The target is a bacterial serine/threonine protein kinase, or possibly one domain of it. Its binding site is a largely helical surface, where aromatic and aliphatic side chains are flanked by charged ones.

Target sequence: MAETPWRPSEGWEAISRPPANLEEMAHESQLKFELRFYAAILQRYPDYVDVLRLMSQLLTQVGRYPEALEVDLRLVRLRPQDAVAHYNLACTYARLHKTDSAIRALRRAIELGYRDYRYIKQDRDLDSIRDDPRYRELMQQLESGNV

Starting minibinder, 70 residues: MEKWRERRRDYTPEEEEIGRILIKEIKEEIEIREKEVERLEKEGGNPLDILYLKNQIKYYKKDLEKIPDI

This is the structural model for those sequences.
Amino acid sequence: MAETPWRPSEGWEAISRPPANLEEMAHESQLKFELRFYAAILQRYPDYVDVLRLMSQLLTQVGRYPEALEVDLRLVRLRPQDAVAHYNLACTYARLHKTDSAIRALRRAIELGYRDYRYIKQDRDLDSIRDDPRYRELMQQLESGNV
Amino acid sequence: MEKWRERRRDYTPEEEEIGRILIKEIKEEIEIREKEVERLEKEGGNPLDILYLKNQIKYYKKDLEKIPDI
Repeated sequence: MAETPWRPSEGWEAISRPPANLEEMAHESQLKFELRFYAAILQRYPDYVDVLRLMSQLLTQVGRYPEALEVDLRLVRLRPQDAVAHYNLACTYARLHKTDSAIRALRRAIELGYRDYRYIKQDRDLDSIRDDPRYRELMQQLESGNV
Repeated sequence: MEKWRERRRDYTPEEEEIGRILIKEIKEEIEIREKEVERLEKEGGNPLDILYLKNQIKYYKKDLEKIPDI
């Protein structure tokens, strides 16, 4: 039986596809440029939150979820009351199929005030946990205002 | 949407200084490349070299918008 040693993610698939035209070549060059630039900044200033947020966003967009998790955990440690940091952590856990951790981080984000029900409902980063009863309970609580 | 981006209001003096240093460095990288583009355009330089520099200017300008100017 043939082995399929990898599972493509949305960001990994975008990175793996060859560029089809000059604009796509420039976009790929932009991604490589920004990865190098933010990494150099974080090497000098490893706890600079604004660039950590940019790096988390970039790593998530390109499907580098294990690296994004490392950055997201650092962000939550540096800013434990930041609802957005906990929400992004939940999304990264969900992309890694770490369902229990994703639910806990999502609940924490909601407790801290992340209550954009519409965005949460549509965010594809959370697709792996949408069928979990705990996720459905949280969404029901948000919809009804009982959080 | 803006799940990654929410401007903080509680910056330490160190974070303010880091932001100023980065902004200055980015502006210098832009200026260097803008002067090189101007030179190459006047001298009829290779269009691909000009495009490469213009893309780098574009990328730095976008990053400049993302670094807080405190």

All structures and outcomes here were computed from predicted interfaces, not measured.

At the start, the binder's second helix lay against target F37, I41, R44, Y45 and Y48, and its third against target Q30, F33, E34, F37 and Y38. Its N-terminus and first helix reached toward target Y87, N88 and Y119. Each design was made by editing the best binder so far, called the parent.

## Design 1: Y11N and E25D

Together, Y11N and E25D were predicted to disfavor binding. In a binder loop, N11 kept the tyrosine's hydrogen bond to target D50 but not its packing. On helix 2, the shorter D25 gave up a salt bridge to target R44, while binder R8 lost its own to target D50. Any of these losses could have contributed, and the starting binder remained the parent.

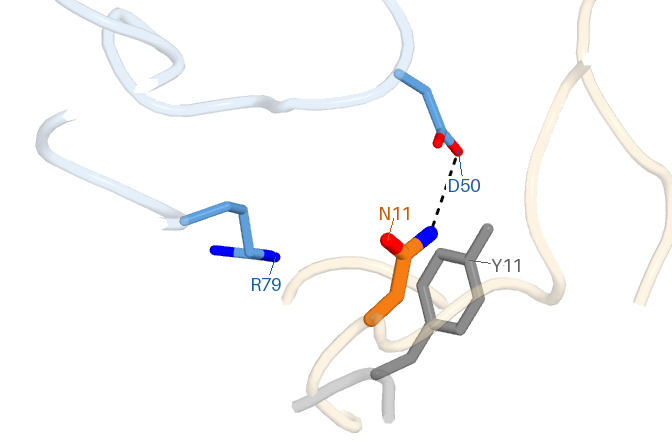
Y11N with target D50 and R79, showing the old side chain in gray, the new one in orange and target residues in blue. Only one of the repeated predictions is pictured each time, with dashes for its possible hydrogen bonds; the discussion ignores those that don't recur across predictions.

## Design 2: W4Y and E16K

The W4Y, E16K variant was predicted to bind more tightly than the parent. Binder W4 had rested against target Q57, T60 and N88, whereas Y4 only grazed target V84. Position 16 made no lasting contact in either form. These local changes did not explain the gain, although on helix 3, binder L51 newly met target A26. Both edits were carried forward.

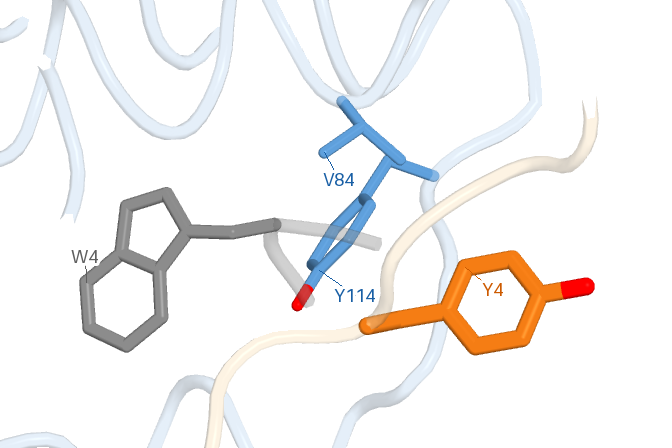
W4Y with target V84 and Y114, the old binder overlaid on the new pose.

## Design 3: E6I and Q56Y

Incorporating E6I and Q56Y sharply reduced predicted affinity. Binder I6 settled against target D50 and R53, where the parent's glutamate had no stable partner. Y56 kept the glutamine's contact with target F33 and added hydrogen bonds to target E28 and R36. However, binder L48 came away from target L22 and A26, and binder L51 from target A26. That lost nonpolar packing may have outweighed the new bonds. The pair was discarded.

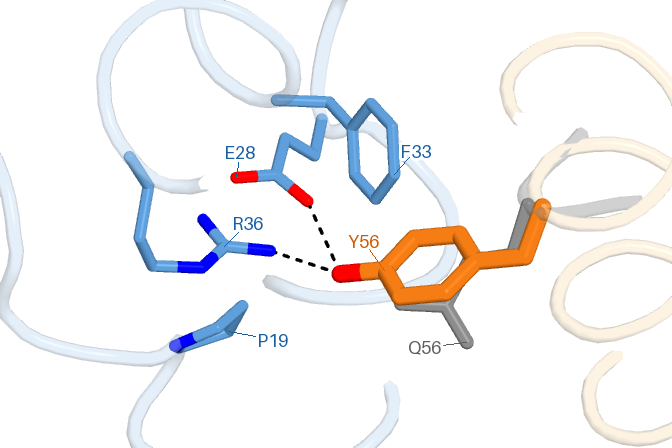
Q56Y among target P19, E28, F33 and R36.

## Design 4: E15D and D49W

With E15D and D49W, binding was expected to increase relative to the parent. Binder D15 stayed against target Y48 and formed a salt bridge to target R79 that the parent lacked. At binder position 49, aspartate had touched target L22, and tryptophan reached target M25 as well. A large ring plausibly suited these nonpolar neighbors better than a charge, though either edit could have driven the gain. Both were kept.

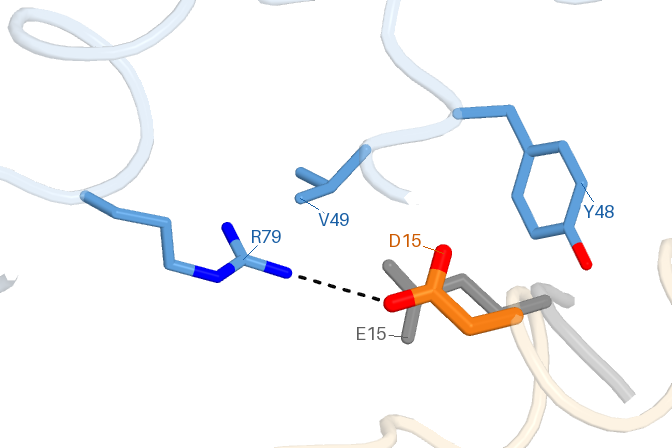
E15D beside target Y48, V49 and R79.

## Design 5: K3E, R5E, Q56Y and D63V

The computed affinity of the K3E, R5E, Q56Y, D63V variant came out ahead of the parent's. Binder D63 had hydrogen-bonded to target Y38 but sat close to the negative target E34. Valine gave up that bond and removed the like-charge pairing, while still fitting against target E34, F37 and Y38. Binder Y56 again bonded to target E28 and R36, and lay more fully against target F33 than glutamine had.

K3E shed salt bridges to target D123 and D125 and packing with target Y87 and Y119, while position 5 remained unengaged. Gains on helix 3 may have outweighed these losses, but no edit was isolated. All four entered the parent.

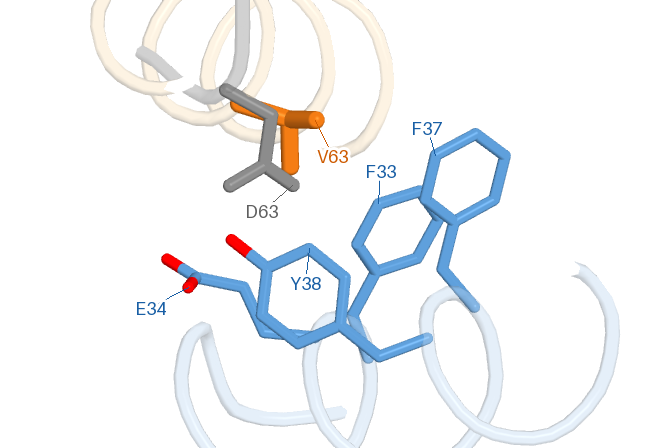
D63V facing target F33, E34, F37 and Y38.

## Design 6: R9K, D10W, E25I and Y59F

Modelled binding after R9K, D10W, E25I and Y59F was weaker. A backbone hydrogen bond to target R79 passed from binder position 9 to W10, which also leaned on target Q81. I25 could not keep the salt bridge to target R44. F59, lacking a hydroxyl, lost the bond to the backbone of target E28, though its own backbone bonded to target Q30. The cost could not be assigned to one edit, and none was kept.

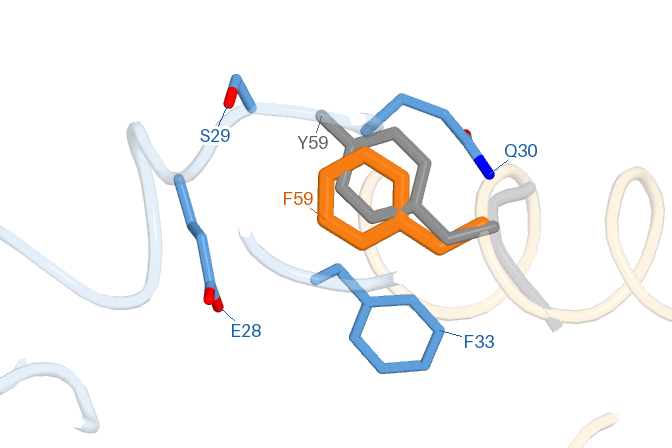
Y59F with target E28, S29, Q30 and F33.

## Design 7: E25D and L48F

E25D and L48F were predicted to strongly disfavor binding. D25 again lost the bridge to target R44. Binder F48 extended the leucine's contacts with target L22 and A26 to target E23 and H27, but binder Y52 parted from target L22. The bulkier ring may have disturbed neighboring packing even as it touched more of the target. The parent was retained.

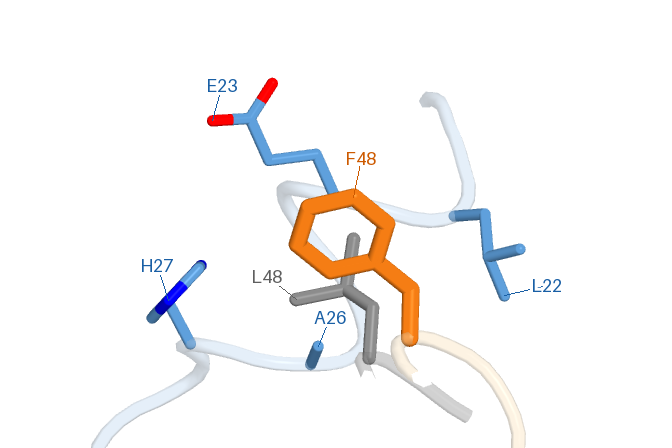
L48F against target L22, E23, A26 and H27.

## Design 8: Y4R and I23R

The Y4R, I23R variant was expected to bind about as tightly as the parent. Neither position engaged the target consistently before or after, which probably explains why two new charges were tolerated. Binder L22 picked up a contact with target Y45 without evident benefit. The edits were not adopted.

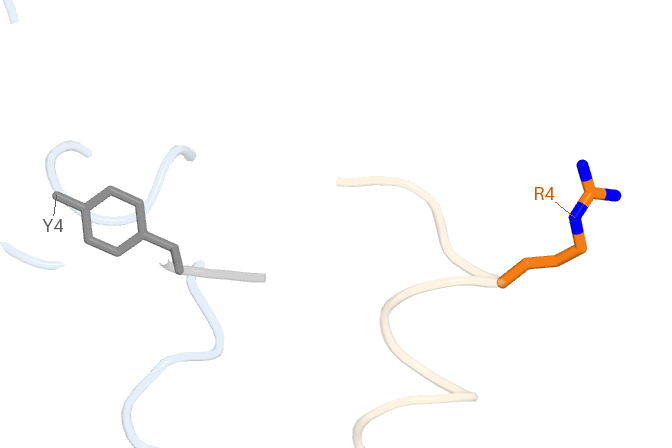
Y4R with the old binder overlaid on the new pose and no target residue near enough to draw.

## Design 9: Y59W and Y60M

Introducing Y59W and Y60M lowered computed affinity. Binder W59 kept the tyrosine's packing partners but traded its bond to the backbone of target E28 for one from its own backbone to target Q30. M60, like Y60, touched target F33 and F37. The pose shifted, however, and binder Y56 lost its hydrogen bonds to target E28 and R36, suggesting that the new shapes seated the helix less well. Both edits were dropped.

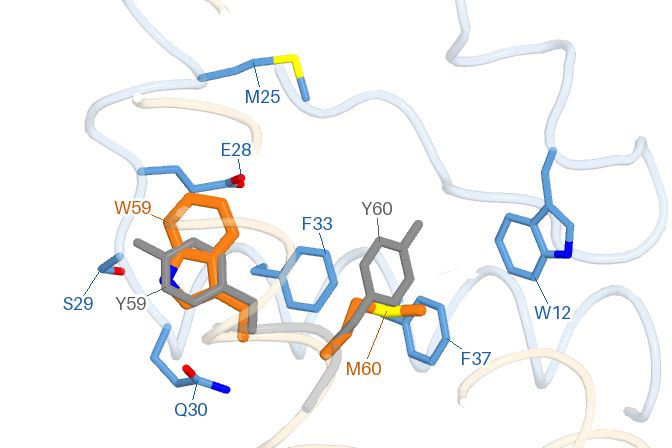
Y59W and Y60M with target residues including E28, Q30, F33 and F37.

## Design 10: R8H, I18Y, E25F and Y59F

With R8H, I18Y, E25F and Y59F, binding was expected to decrease. H8 lost a faint contact with target D82, and Y18 met target Y45 and Y48 as isoleucine had. F25 exchanged the salt bridge to target R44 for packing against target F37, while F59 behaved as in design 6. As in that design, binder D15 also left target Y48. The added nonpolar contact apparently did not compensate, and the parent stood.

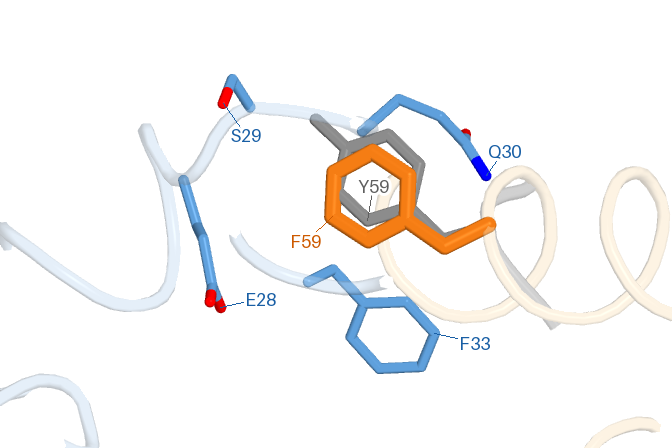
Y59F alongside target E28, S29, Q30 and F33.

## Design 11: Y11E and E25D

The predicted affinity of the Y11E, E25D variant came out roughly even with the parent's. Binder Y11 had only brushed target D50, and E11 placed a like charge near it. D25 lost the bridge to target R44. New contacts from binder M1 to target Q57, T60 and D123 may have offset these changes, so losing that bridge did not always bring a net penalty. Neither edit was carried forward.

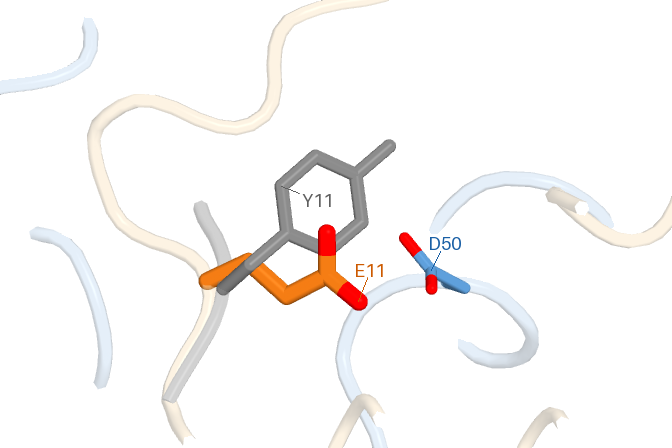
Y11E near target D50.

## Design 12: M1T, D10K, I18Q and P68R

Predicted binding after M1T, D10K, I18Q and P68R was far weaker. Binder K10 gained a salt bridge to target D82 and a bond to the backbone of target Q81, and T1 skimmed target D116. But Q18 stayed with target Y48 while losing Y45, R68 lost the proline's contact with target D50, and the pose shifted. Replacing two nonpolar supports with polar residues may have cost more than the new bonds returned. The design was set aside.

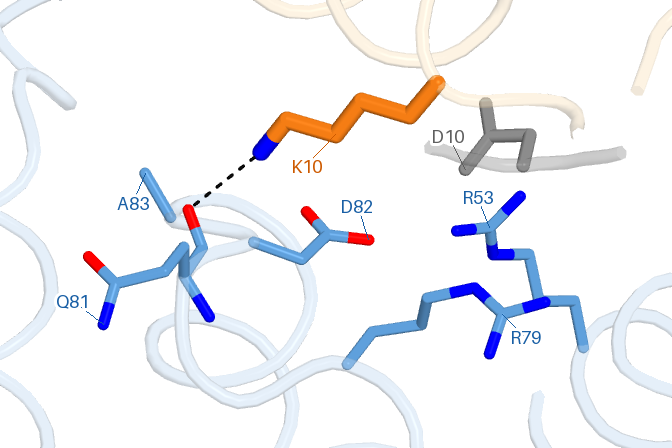
D10K with target R53, R79, Q81, D82 and A83.

## Design 13: E25D and V63G

E25D and V63G heavily disfavored binding in the prediction. This time D25 kept the salt bridge to target R44. Glycine, having no side chain, made only glancing contact with target E34, F37 and Y38, where valine had nestled. Binder Y56 also lost its bond to target E28 and its packing against target F33. The gap at position 63 was the likelier cause, though it was not tested alone. The parent was unchanged.

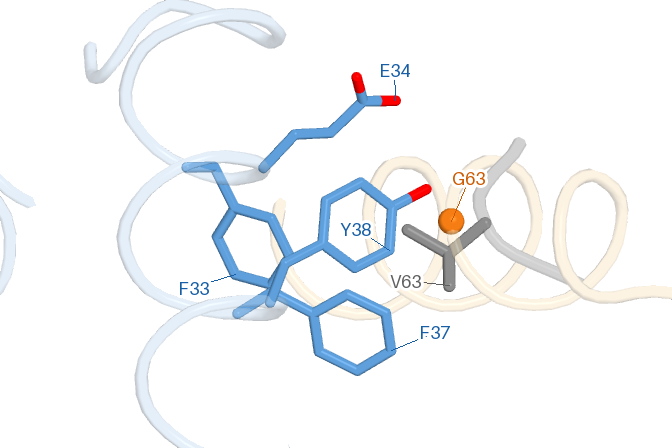
V63G opposite target F33, E34, F37 and Y38.

## Design 14: D10I and K58R

The D10I, K58R variant was modelled as binding about as tightly as the parent. Before and after, binder position 10 merely grazed target R79, and position 58 target Q30. Such marginal contacts seemed to leave little room for side-chain chemistry to matter. Neither edit was retained.

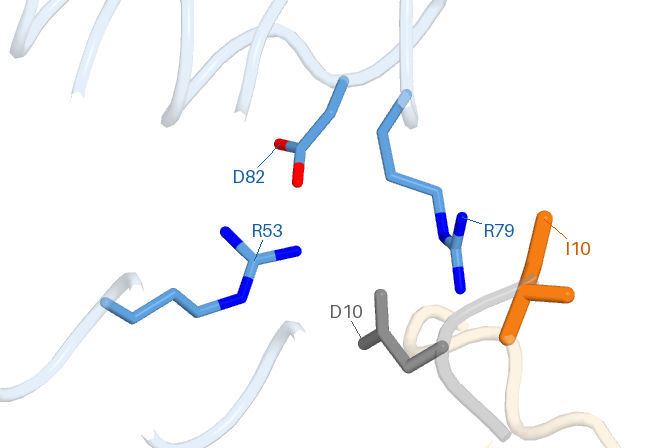
D10I near target R53, R79 and D82.

## Design 15: R8H, I26T, L48Y and K62N

Incorporating R8H, I26T, L48Y and K62N reduced predicted affinity. The smaller, more polar T26 kept little of the isoleucine's contact with target F37. Tyrosine at binder position 48 spread onto target E23 and H27, and binder Y52 left target L22, echoing design 7. N62 added a hydrogen bond to target Q30, while H8 lost a light touch on target D82. Poorer nonpolar fit was a plausible cause, and the edits were discarded.

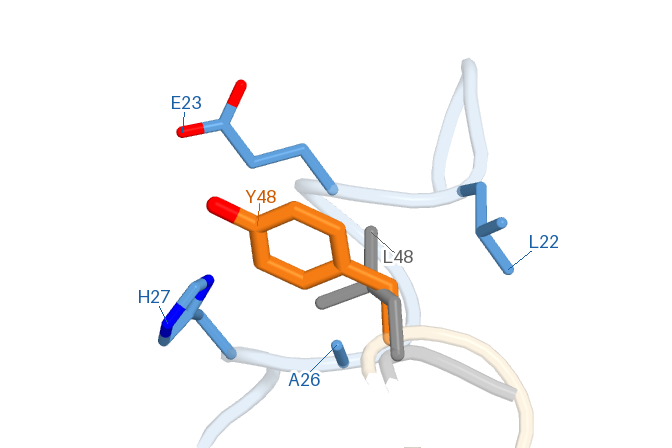
L48Y against target L22, E23, A26 and H27.

## Design 16: R7Q and L22E

With R7Q and L22E, binding was expected to fall below the parent's. Position 7 had no regular partner either way. Binder L22 had lain against target I41 and Y48. Glutamate kept the former, lost the latter and formed a salt bridge to target R44, while binder E25 lost its own. The design thus seemed to sacrifice hydrophobic packing merely to relocate a bridge, and it was not kept.

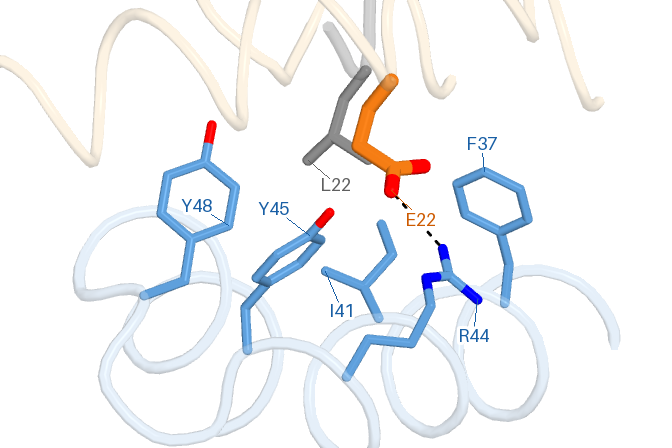
L22E among target F37, I41, R44, Y45 and Y48.

## Design 17: Y4D, Y52V, K58R and Y59L

The computed affinity of the Y4D, Y52V, K58R, Y59L variant came out about level with the parent's. Position 4 stayed unengaged and position 58 peripheral. V52 still reached the tyrosine's partners, target L22, M25 and A26. L59 kept target Q30 and F33 but lost E28 and S29, so the tyrosine's hydrogen bond appeared dispensable here. New contacts from binder N55 to target M25 and A26 may have compensated. The parent stayed in place.

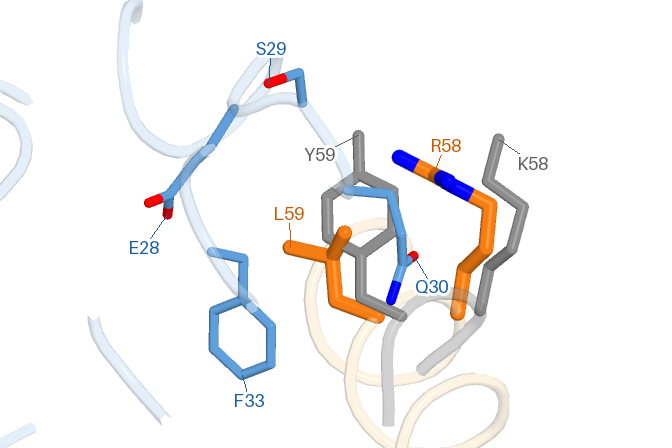
Y59L and K58R with target E28, S29, Q30 and F33.

## The best design and its lessons

Design 5 was the best overall, with predicted binding far better than the starting binder's. It carried K3E, W4Y, R5E, E15D, E16K, D49W, Q56Y and D63V.

Final sequence: MEEYEERRRDYTPEDKEIGRILIKEIKEEIEIREKEVERLEKEGGNPLWILYLKNYIKYYKKVLEKIPDI

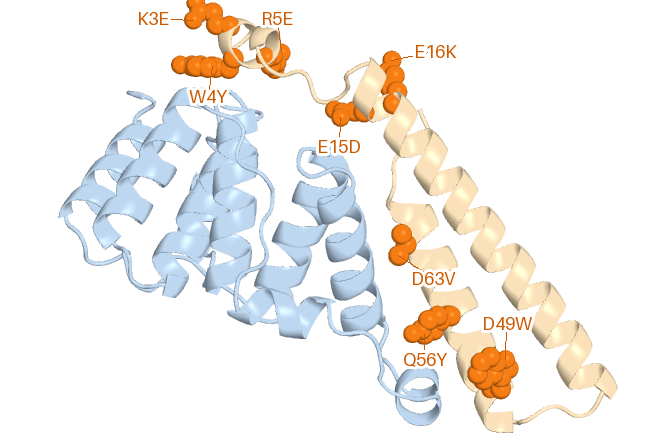
The final complex, with the target in pale blue, the binder in pale orange and side chains that differ from the start as orange spheres.

Because edits always came in groups, the preferences of single positions are inferences. The predictions favored an interface carried by binder helices 2 and 3, with little need for the first helix. On helix 3, they favored hydrophobic side chains at 48, 49, 51 and 52 over target L22, M25 and A26, with either tyrosine or valine tolerated at 52. Around target F33 and F37, they favored tyrosine at 56, bonding to target E28 and R36, tyrosine or possibly leucine at 59, tyrosine at 60, and a compact, uncharged valine at 63.

On helix 2, they favored aliphatic residues at 18, 22 and 26 against target F37, I41, Y45 and Y48. At the edges, binder D15, E25 and K66 paired with target R79, R44 and E34 respectively, and binder P68 rested on target D50.

The predictions disfavored designs with glycine at binder position 63, aromatic rings at 48, phenylalanine or tryptophan at 59, or polar residues at 18, 22 and 26. Overall, they favored adding hydrogen bonds and salt bridges where the nonpolar packing of these two helices was largely preserved.